Researcher: The target is a DUF4806 domain-containing protein from Drosophila: MVALRSEIGSIKAKVCGEIRKPKVVLPCPPLTTIEELDHFEHSLQEESFFKNVIAELMMSGEKAFDKWIRSSWRSIVSDEVARQCSWRGTEEKKCIRGLRVTLAIRTGFKERFSLEDADFDRITQKFFQYAQDRV

The starting design is a 92-residue minibinder: GREALEAEEDALEEEADEPADHISPIDREMRPVTAEFKAAYAAASKKDQKALKAEHRAKMKKFRKRQEPHVKEENKPRARLRKVWRKLKALQ

Computed backbone of the complex, before any changes:
């Protein structure tokens, strides 16, 4: 009797403990250089890391879709990194449209909200367009 | 405080969305025109490059004129956003 109750309590504590230790993959602080972003992007090629990033982003309680998108980007990239990026890229700015990090945030957006890809794309484009104003 | 500034930020971001929606399609129209110009310019003699540049400049001026009223409308909430962002940074 006592041993079984102890085992059940131990199993419950493990489940609760793992649930309460959620942040293992998002950068802290948000990424500060393009080199760091490239390293994060490389890590996202691993499916488990990719899924963990999405899961961590989805822990947000934010209900407004546009605020959720901006908050998600802010949790990963600093404004210094964001001002060096743009949706389609330029000679001077890194293209973010095709990145795995963009796919990860889009995936969480689509799982959380019943909205079009176009809504995600526009909010993301504006987030990066306004980055210089935030620095 | 911070919560009020974040609410103001959200409202201003939403206000900026409408004019931004009108700017993007014009940018999309400009893209192939610029690509076509770049190809023609690279293939042309120096004599012809001057005329190609002037023609391209005139085309871009027409696109920018179509964007101008929307850029002006976006600049209003964007200027206010800059103030909100400065205040949020000061609270850090």
């Amino acid at each position: 009797m006592v041993a079984l109750r102890s085992e059940i309590g131990s199993i419950k504590a493990k489940v609760c403990g793992e649930i309460r230790k959620p942040k293992v993959v998002l950068p802290c602080p948000p990424l500060t250089t393009i080199e760091e972003l490239d390293h994060f992007e490389h890590s996202l090629q691993e499916e488990s890391f990719f899924k963990n990033v999405i899961a961590e982003l989805m822990m947000s309680g934010e209900k407004a879709f546009d605020k959720w998108i901006r908050s998600s980007w802010r949790s990963i990239v600093s404004d210094e990194v964001a001002r060096q990026c743009s949706w389609r890229g330029t000679e001077e700015k890194k293209c973010i449209r095709g990145l795995r990090v963009t796919l990860a945030i889009r995936t969480g957006f689509k799982e959380r909200f019943s909205l079009e890809d176009a809504d995600f794309d526009r909010i993301t484009q504006k987030f990066f367009q306004y980055a210089q104003d935030r620095v | 405080g911070r919560e009020a500034l974040e609410a103001e930020e959200d409202a201003l971001e939403e206000e900026a969305d409408e004019p931004a929606d009108h700017i993007s399609p014009i940018d999309r129209e400009m893209r192939p025109v610029t690509a076509e110009f770049k190809a023609a310019y690279a293939a042309a003699s120096k004599k012809d490059q001057k005329a190609l540049k002037a023609e391209h400049r005139a085309k871009m001026k027409k696109f920018r004129k179509r964007q101008e009223p929307h850029v002006k409308e976006e600049n209003k909430p964007r200027a206010r956003l800059r103030k909100v962002w400065r205040k949020l940074k000061a609270l850090q």

Where do they meet?

Modeller: At a mostly helical, positively charged site. The binder's first helix faces target K67, R70, R74, R122 and K126, along with R88 in a loop. Its second helix lies against target Y130, D133 and R134. All structures and binding effects here are computed, not measured.

Researcher: In the first helix, binder E13 rests against target R70 and makes a salt bridge and a backbone hydrogen bond with K126. Is E13P predicted to bind more strongly?

Modeller: No, it appears to bind far more weakly, and no reliable bound arrangement emerges. Proline lacks the amide hydrogen a helix needs, so it probably distorts this stretch.

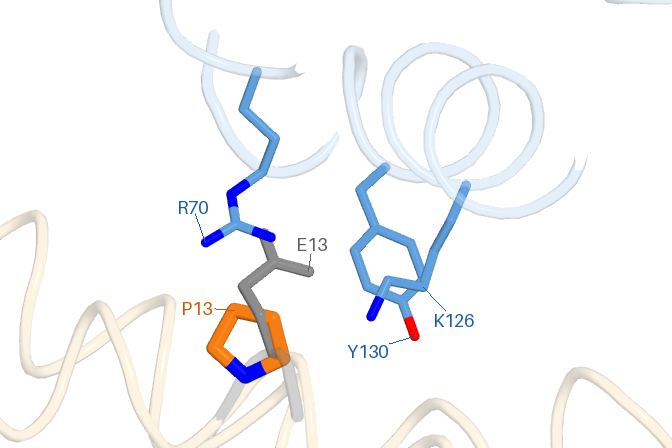
E13P overlaid on the parent pose, with the old side chain gray, the new one orange, and target R70, K126 and Y130 blue. In every panel, a dashed line is a polar contact in that particular model; the text follows the consensus of the predictions, so the two can differ.

Researcher: Binder E9 pairs with target R74, while W85 in the second helix covers target Y130, D133 and R134. Would you keep or drop E9G with W85Q?

Modeller: Drop it; predicted binding suffers badly, leaving the contacts uncertain. Glycine removes a charge and may loosen the helix, while glutamine lacks tryptophan's broad ring. Either could be responsible.

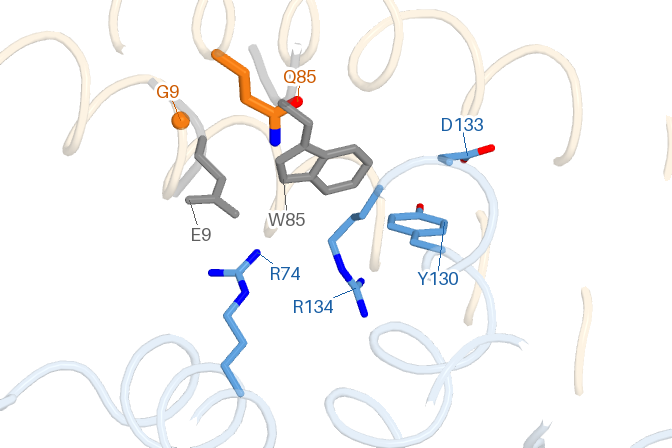
E9G and W85Q overlaid on the parent pose, with target R74, Y130, D133 and R134.

Researcher: Binder A16 grazes target K126 and Y130, and binder E74 lies against Y130 and hydrogen-bonds to it. Does A16D with E74S reduce binding?

Modeller: Yes, predicted binding falls sharply, with no dependable placement. Serine may be too short to reach target Y130, or aspartate may sit poorly beside that ring.

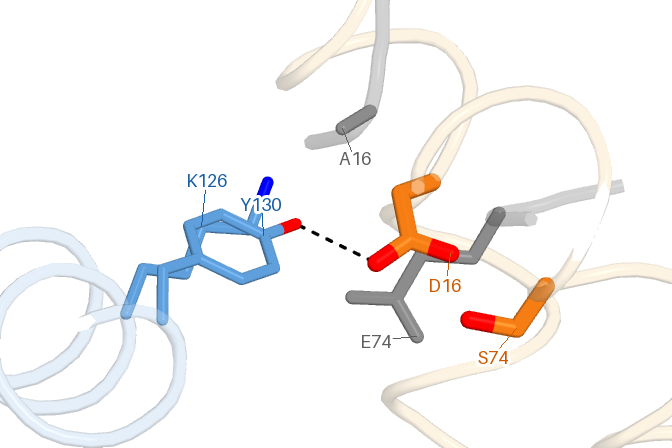
A16D and E74S beside target K126 and Y130.

Researcher: Binder D17 forms a salt bridge with target K126. Is D17L, together with E74P at the contact with target Y130, expected to keep, gain or lose binding?

Modeller: It is likely to lose a great deal, and the complex is poorly defined. Both acids disappear and proline may bend the second helix, but these effects cannot be separated.

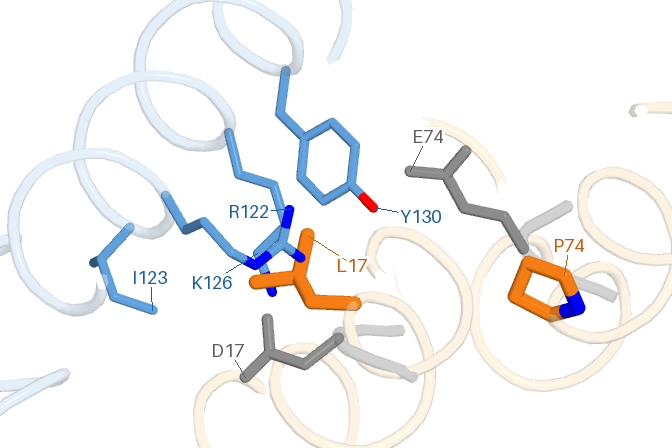
D17L and E74P overlaid on the parent pose, with target R122, K126 and Y130.

Researcher: Binder R31 lies against target R88, close to its like charge. With R31Y, plus D17E at the bridge to target K126, would the binder hold more firmly?

Modeller: No, far less firmly in the prediction, which gives no trustworthy structure. The longer acid might misplace its charge, or tyrosine might fit badly against the target loop.

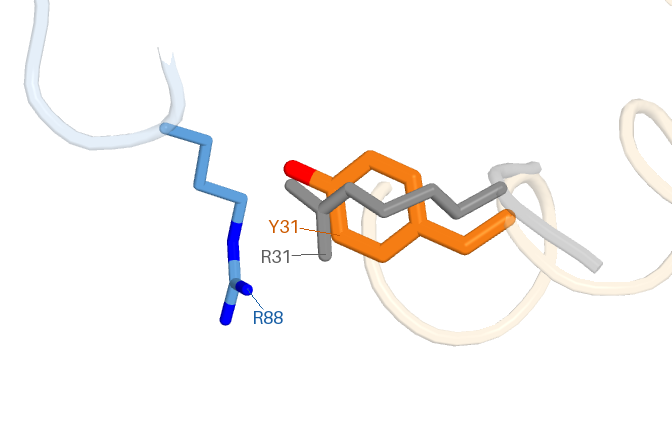
R31Y overlaid on the parent pose, with target R88.

Researcher: E74H alone replaces the glutamate that touches and hydrogen-bonds to target Y130. Is it predicted to bind more strongly?

Modeller: No, it appears to bind more weakly. Histidine keeps both interactions, and binder K38 gains a salt bridge to target E91, but binder E9 and D10 lose theirs to target R74 and K67. The ring may shift how the whole binder sits.

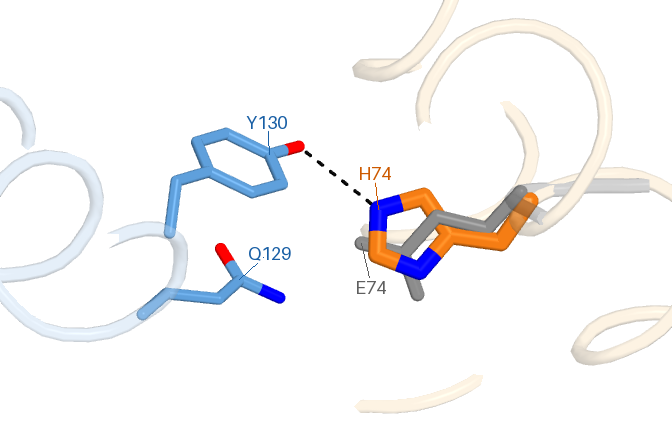
E74H with target Q129 and Y130, the parent binder overlaid on the new pose.

Researcher: Binder A20, in the first helix, has no consistent contact with the target. Would you keep or drop A20E?

Modeller: Drop it; modelled binding suffers greatly. The glutamate only brushes target Q129, which does not explain so large a loss. Another acid near binder D17 and D21 may be unfavorable without a partner of its own.

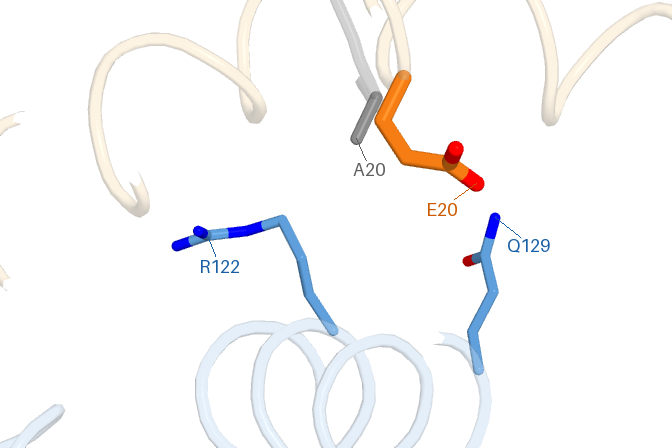
A20E beside target R122 and Q129.

Researcher: E13L replaces the acid touching target R70 and K126, and A20F replaces that unengaged alanine. Does the pair reduce binding?

Modeller: No, it increases predicted binding, and this design becomes the parent sequence. Binder L13 lies against target R70 and Y130, giving up the K126 salt bridge but retaining the backbone hydrogen bond. Binder F20 settles against target R122, Q125 and K126. Meanwhile, binder D21 stops packing against target R122, and binder R28 approaches target R88.

Arginine and lysine have long hydrocarbon stems, so even a charged surface can accept nonpolar side chains. That probably explains the gain, though neither mutation can be credited alone.

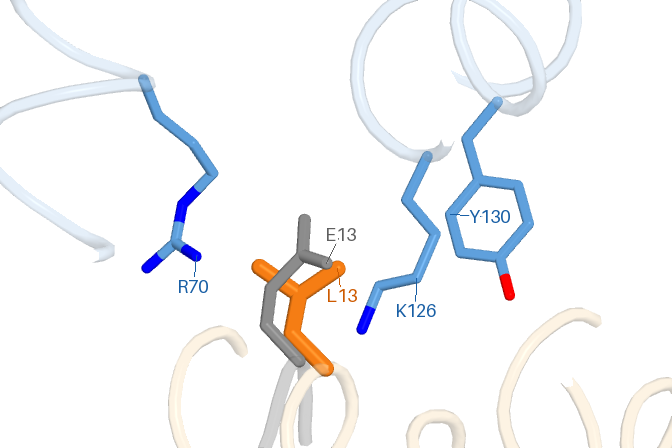
E13L beside target R70, K126 and Y130.

Researcher: In the second helix, binder R78 and R82 both form salt bridges with target D133, and R78 also leans on target Y130. Is R78M with R82V expected to keep, gain or lose binding?

Modeller: It is likely to lose heavily, with no convincing bound structure. Removing both positive charges probably leaves target D133 without partners.

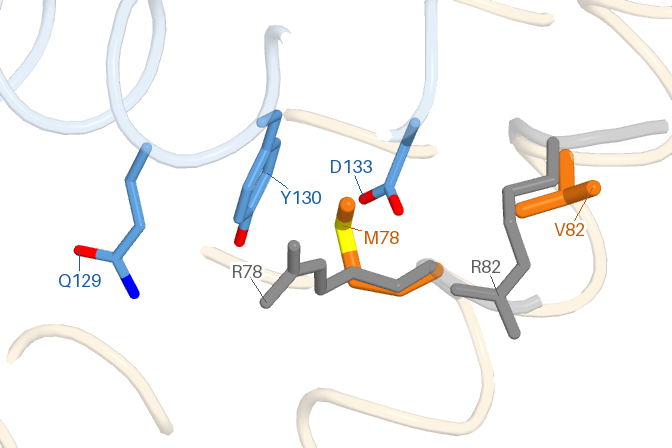
R78M and R82V overlaid on the parent pose, with target Q129, Y130 and D133.

Researcher: Binder D17 now bridges target R122 and K126. With D17N, would the binder hold more firmly?

Modeller: No, it is predicted to hold much less firmly, and its position becomes uncertain. Asparagine is nearly the same size as aspartate but neutral, which suggests that the charge matters here.

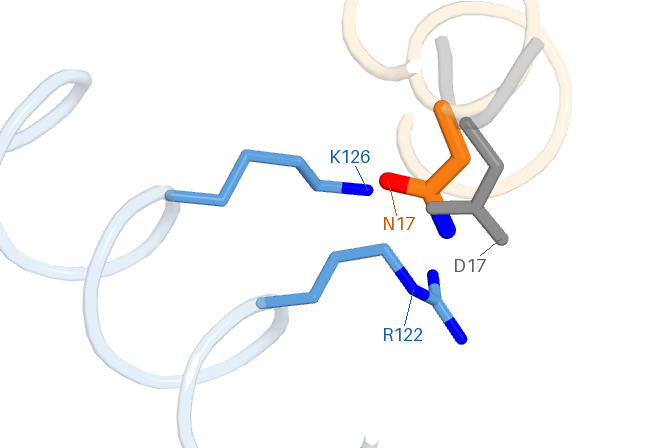
D17N overlaid on the parent pose, with target R122 and K126.

Researcher: R78F alone replaces the arginine spanning target Y130 and D133. Is it predicted to bind more strongly?

Modeller: No, it appears far weaker, and the new contacts cannot be trusted. Phenylalanine, like methionine earlier, offers a packing surface but no salt bridge, so charge probably matters at this position too.

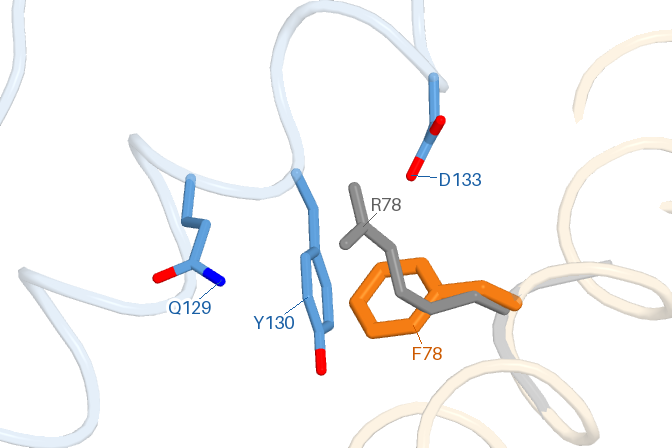
R78F overlaid on the parent pose, with target Q129, Y130 and D133.

Researcher: Binder R82 presses against target D133 and pairs with it, while binder W85 covers target Y130, D133 and R134. Would you keep or drop R82M with W85T?

Modeller: Drop it; computed binding suffers severely, with no settled arrangement. A charge and a large aromatic surface go together, and either loss could account for it.

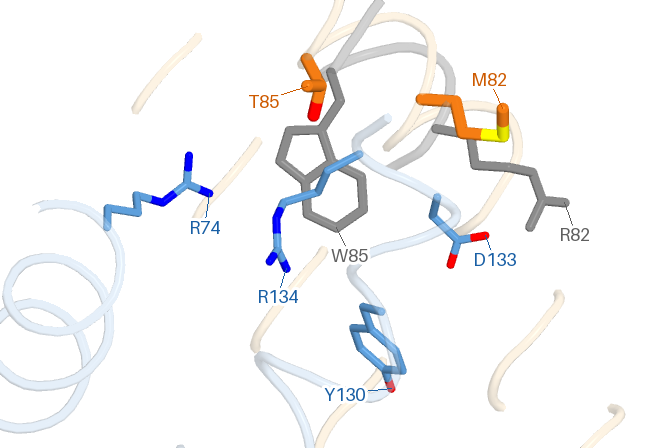
R82M and W85T overlaid on the parent pose, with target Y130, D133 and R134.

Researcher: Near the end of the second helix, binder K89 hydrogen-bonds to the backbone of target R134. Does K89I reduce binding?

Modeller: Yes, it greatly reduces predicted binding, and the binder cannot be placed reliably. Isoleucine's side chain cannot donate that hydrogen bond, which may secure this end of the interface.

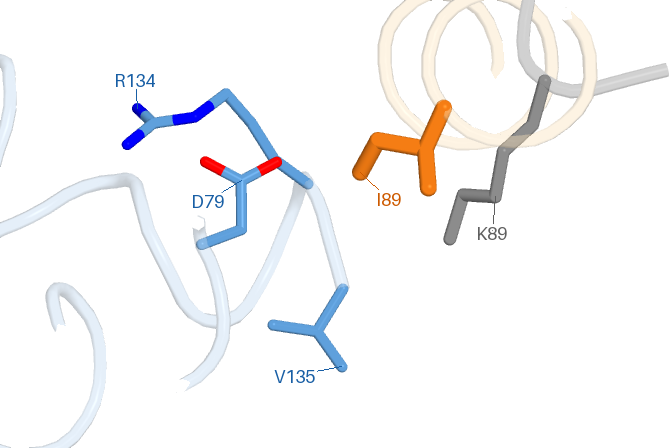
K89I overlaid on the parent pose, with target D79, R134 and V135.

Researcher: Binder R31 still sits against the positively charged target R88. Is R31E expected to keep, gain or lose binding?

Modeller: It is likely to gain binding, and the mutation joins the parent sequence. Glutamate stays against target R88 and forms salt bridges with both R88 and R97. The reversal probably turns repulsion into attraction, a charge pairing that the earlier tyrosine could not offer.

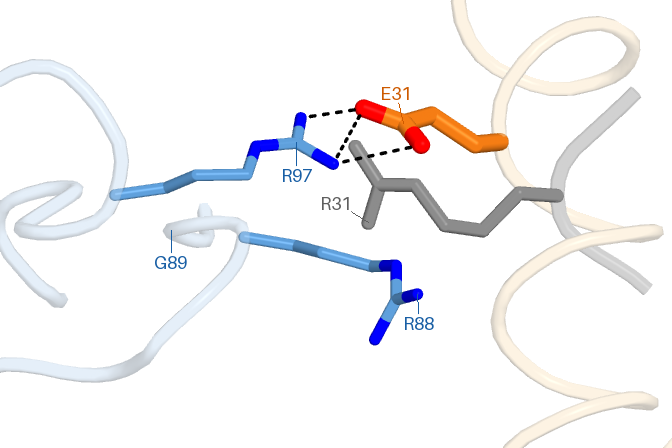
R31E beside target R88, G89 and R97.

Researcher: One helical turn away, binder R28 also lies near target R88. With R28D, would the binder hold more firmly?

Modeller: Yes, more firmly by prediction, so R28D is carried forward too. Binder D28 and D27 both form salt bridges with target R88, and binder S24 hydrogen-bonds to it. Binder E31 gives up its bridge to R88 but keeps the one to target R97. Removing the positive charge seems to let the target arginine settle among several partners.

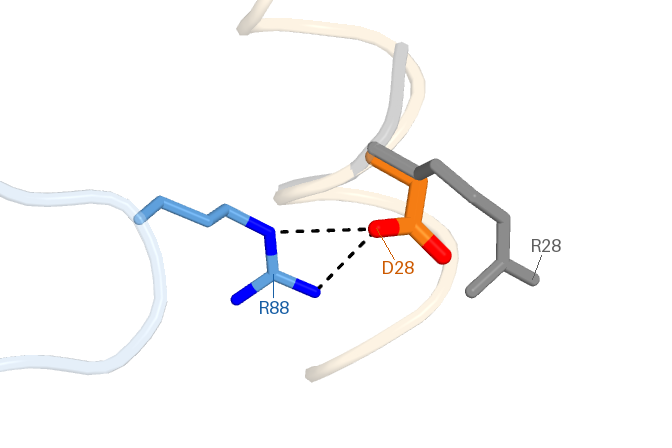
R28D beside target R88.

Researcher: D28P replaces that aspartate paired with target R88. Is it predicted to bind more strongly?

Modeller: No, it appears to bind more weakly, so D28 stays. Proline touches target R88 without a salt bridge, and binder S24 loses its hydrogen bonds to target R88 and Q125. Binder D17 and E31 regain bridges to target R122 and R88, respectively, apparently too little to offset those losses and any helix strain.

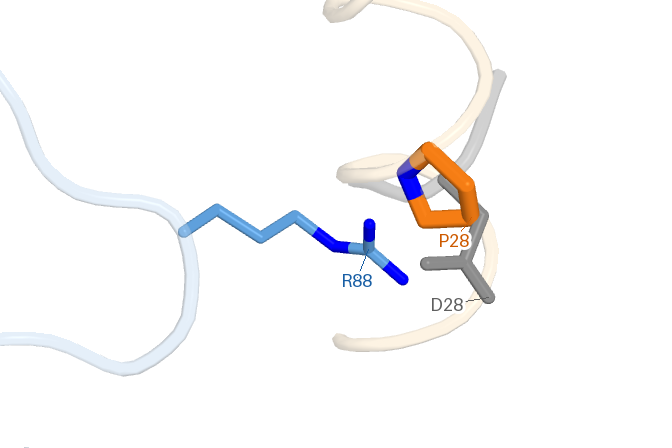
D28P beside target R88.

Researcher: Binder D21 forms a salt bridge with target R122. Would you keep or drop D21E?

Modeller: Either way; predicted binding hardly shifts, and the parent sequence retains D21. The glutamate only skims target R122, but binder D17 picks up a bridge to that arginine and binder L81 meets target Y130. Those contacts may compensate.

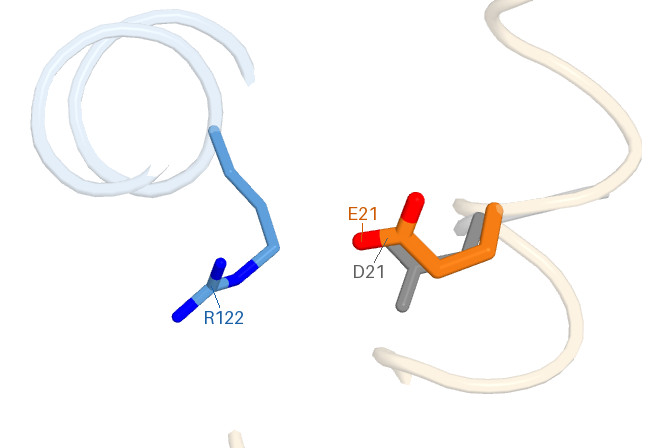
D21E beside target R122.

Researcher: In this parent sequence, binder D17 pairs with target K126. Does D17P reduce binding?

Modeller: Yes, modelled binding drops steeply. Proline scarcely reaches target K126, and binder F20 loses its packing there. The bridge from binder D21 to target R122 also goes, as does a hydrogen bond from binder S24 to target R88. New contacts from binder A16 to target K126 and binder E18 to target R122 do not make up for this. Lost charge and a distorted helix probably both contribute.

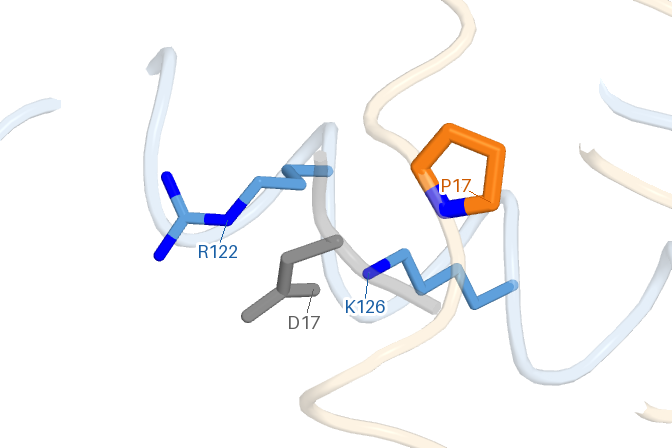
D17P beside target R122 and K126.

Researcher: Binder D27 lies against target R88 and forms a salt bridge with it. Is D27E expected to keep, gain or lose binding?

Modeller: It is likely to keep it at about the same level, and the parent sequence is unchanged. Glutamate preserves the packing but loses the bridge, perhaps tolerably because binder D28 supplies a negative charge nearby.

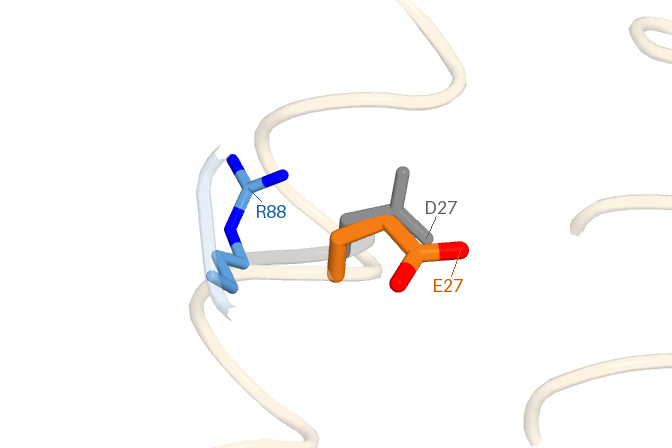
D27E beside target R88.

Researcher: Which design comes out best overall?

Modeller: The one carrying E13L, A20F, R28D and R31E, which is predicted to bind far better than the start: GREALEAEEDALLEEADEPFDHISPIDDEMEPVTAEFKAAYAAASKKDQKALKAEHRAKMKKFRKRQEPHVKEENKPRARLRKVWRKLKALQ

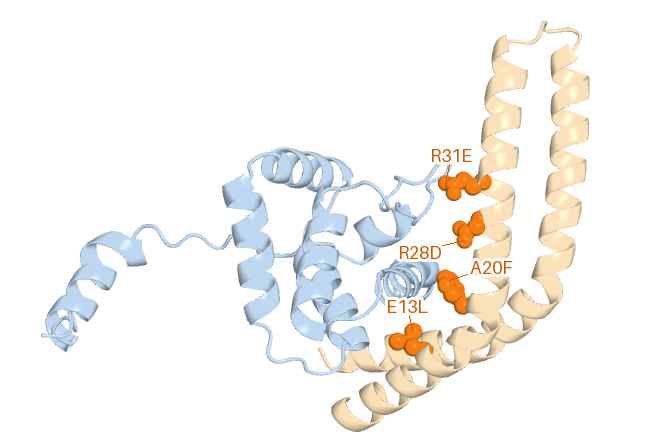
The whole final complex, with the target pale blue, the binder pale orange, and the side chains changed by E13L, A20F, R28D and R31E as orange spheres.

Researcher: What does this target want from a binder?

Modeller: The predictions favor a first helix that combines nonpolar packing with well-placed acids. Binder L13 and F20, supported only as a pair, cover target R70, Y130 and the stretch from R122 to K126. Between them, binder position 17 favors aspartate facing target K126. Acids at binder positions 28 and 31 suit the target's loop residues R88 and R97, with binder S24 and D27 alongside. Binder positions 21 and 27 accept either aspartate or glutamate.

On the second helix, they favor keeping binder E74 against target Y130, binder R78 paired with target D133, and binder K89 bonded to the target backbone. Binder R82 and W85 also look worth keeping for their charge and broad ring, though each is changed only alongside another mutation.

They disfavor proline in the contacting helices, arginines facing target R88, glutamate at binder position 20, and neutral replacements for binder D17, R78 or K89. Although the site is positive, added negative charge appears to help only where it reaches a partner.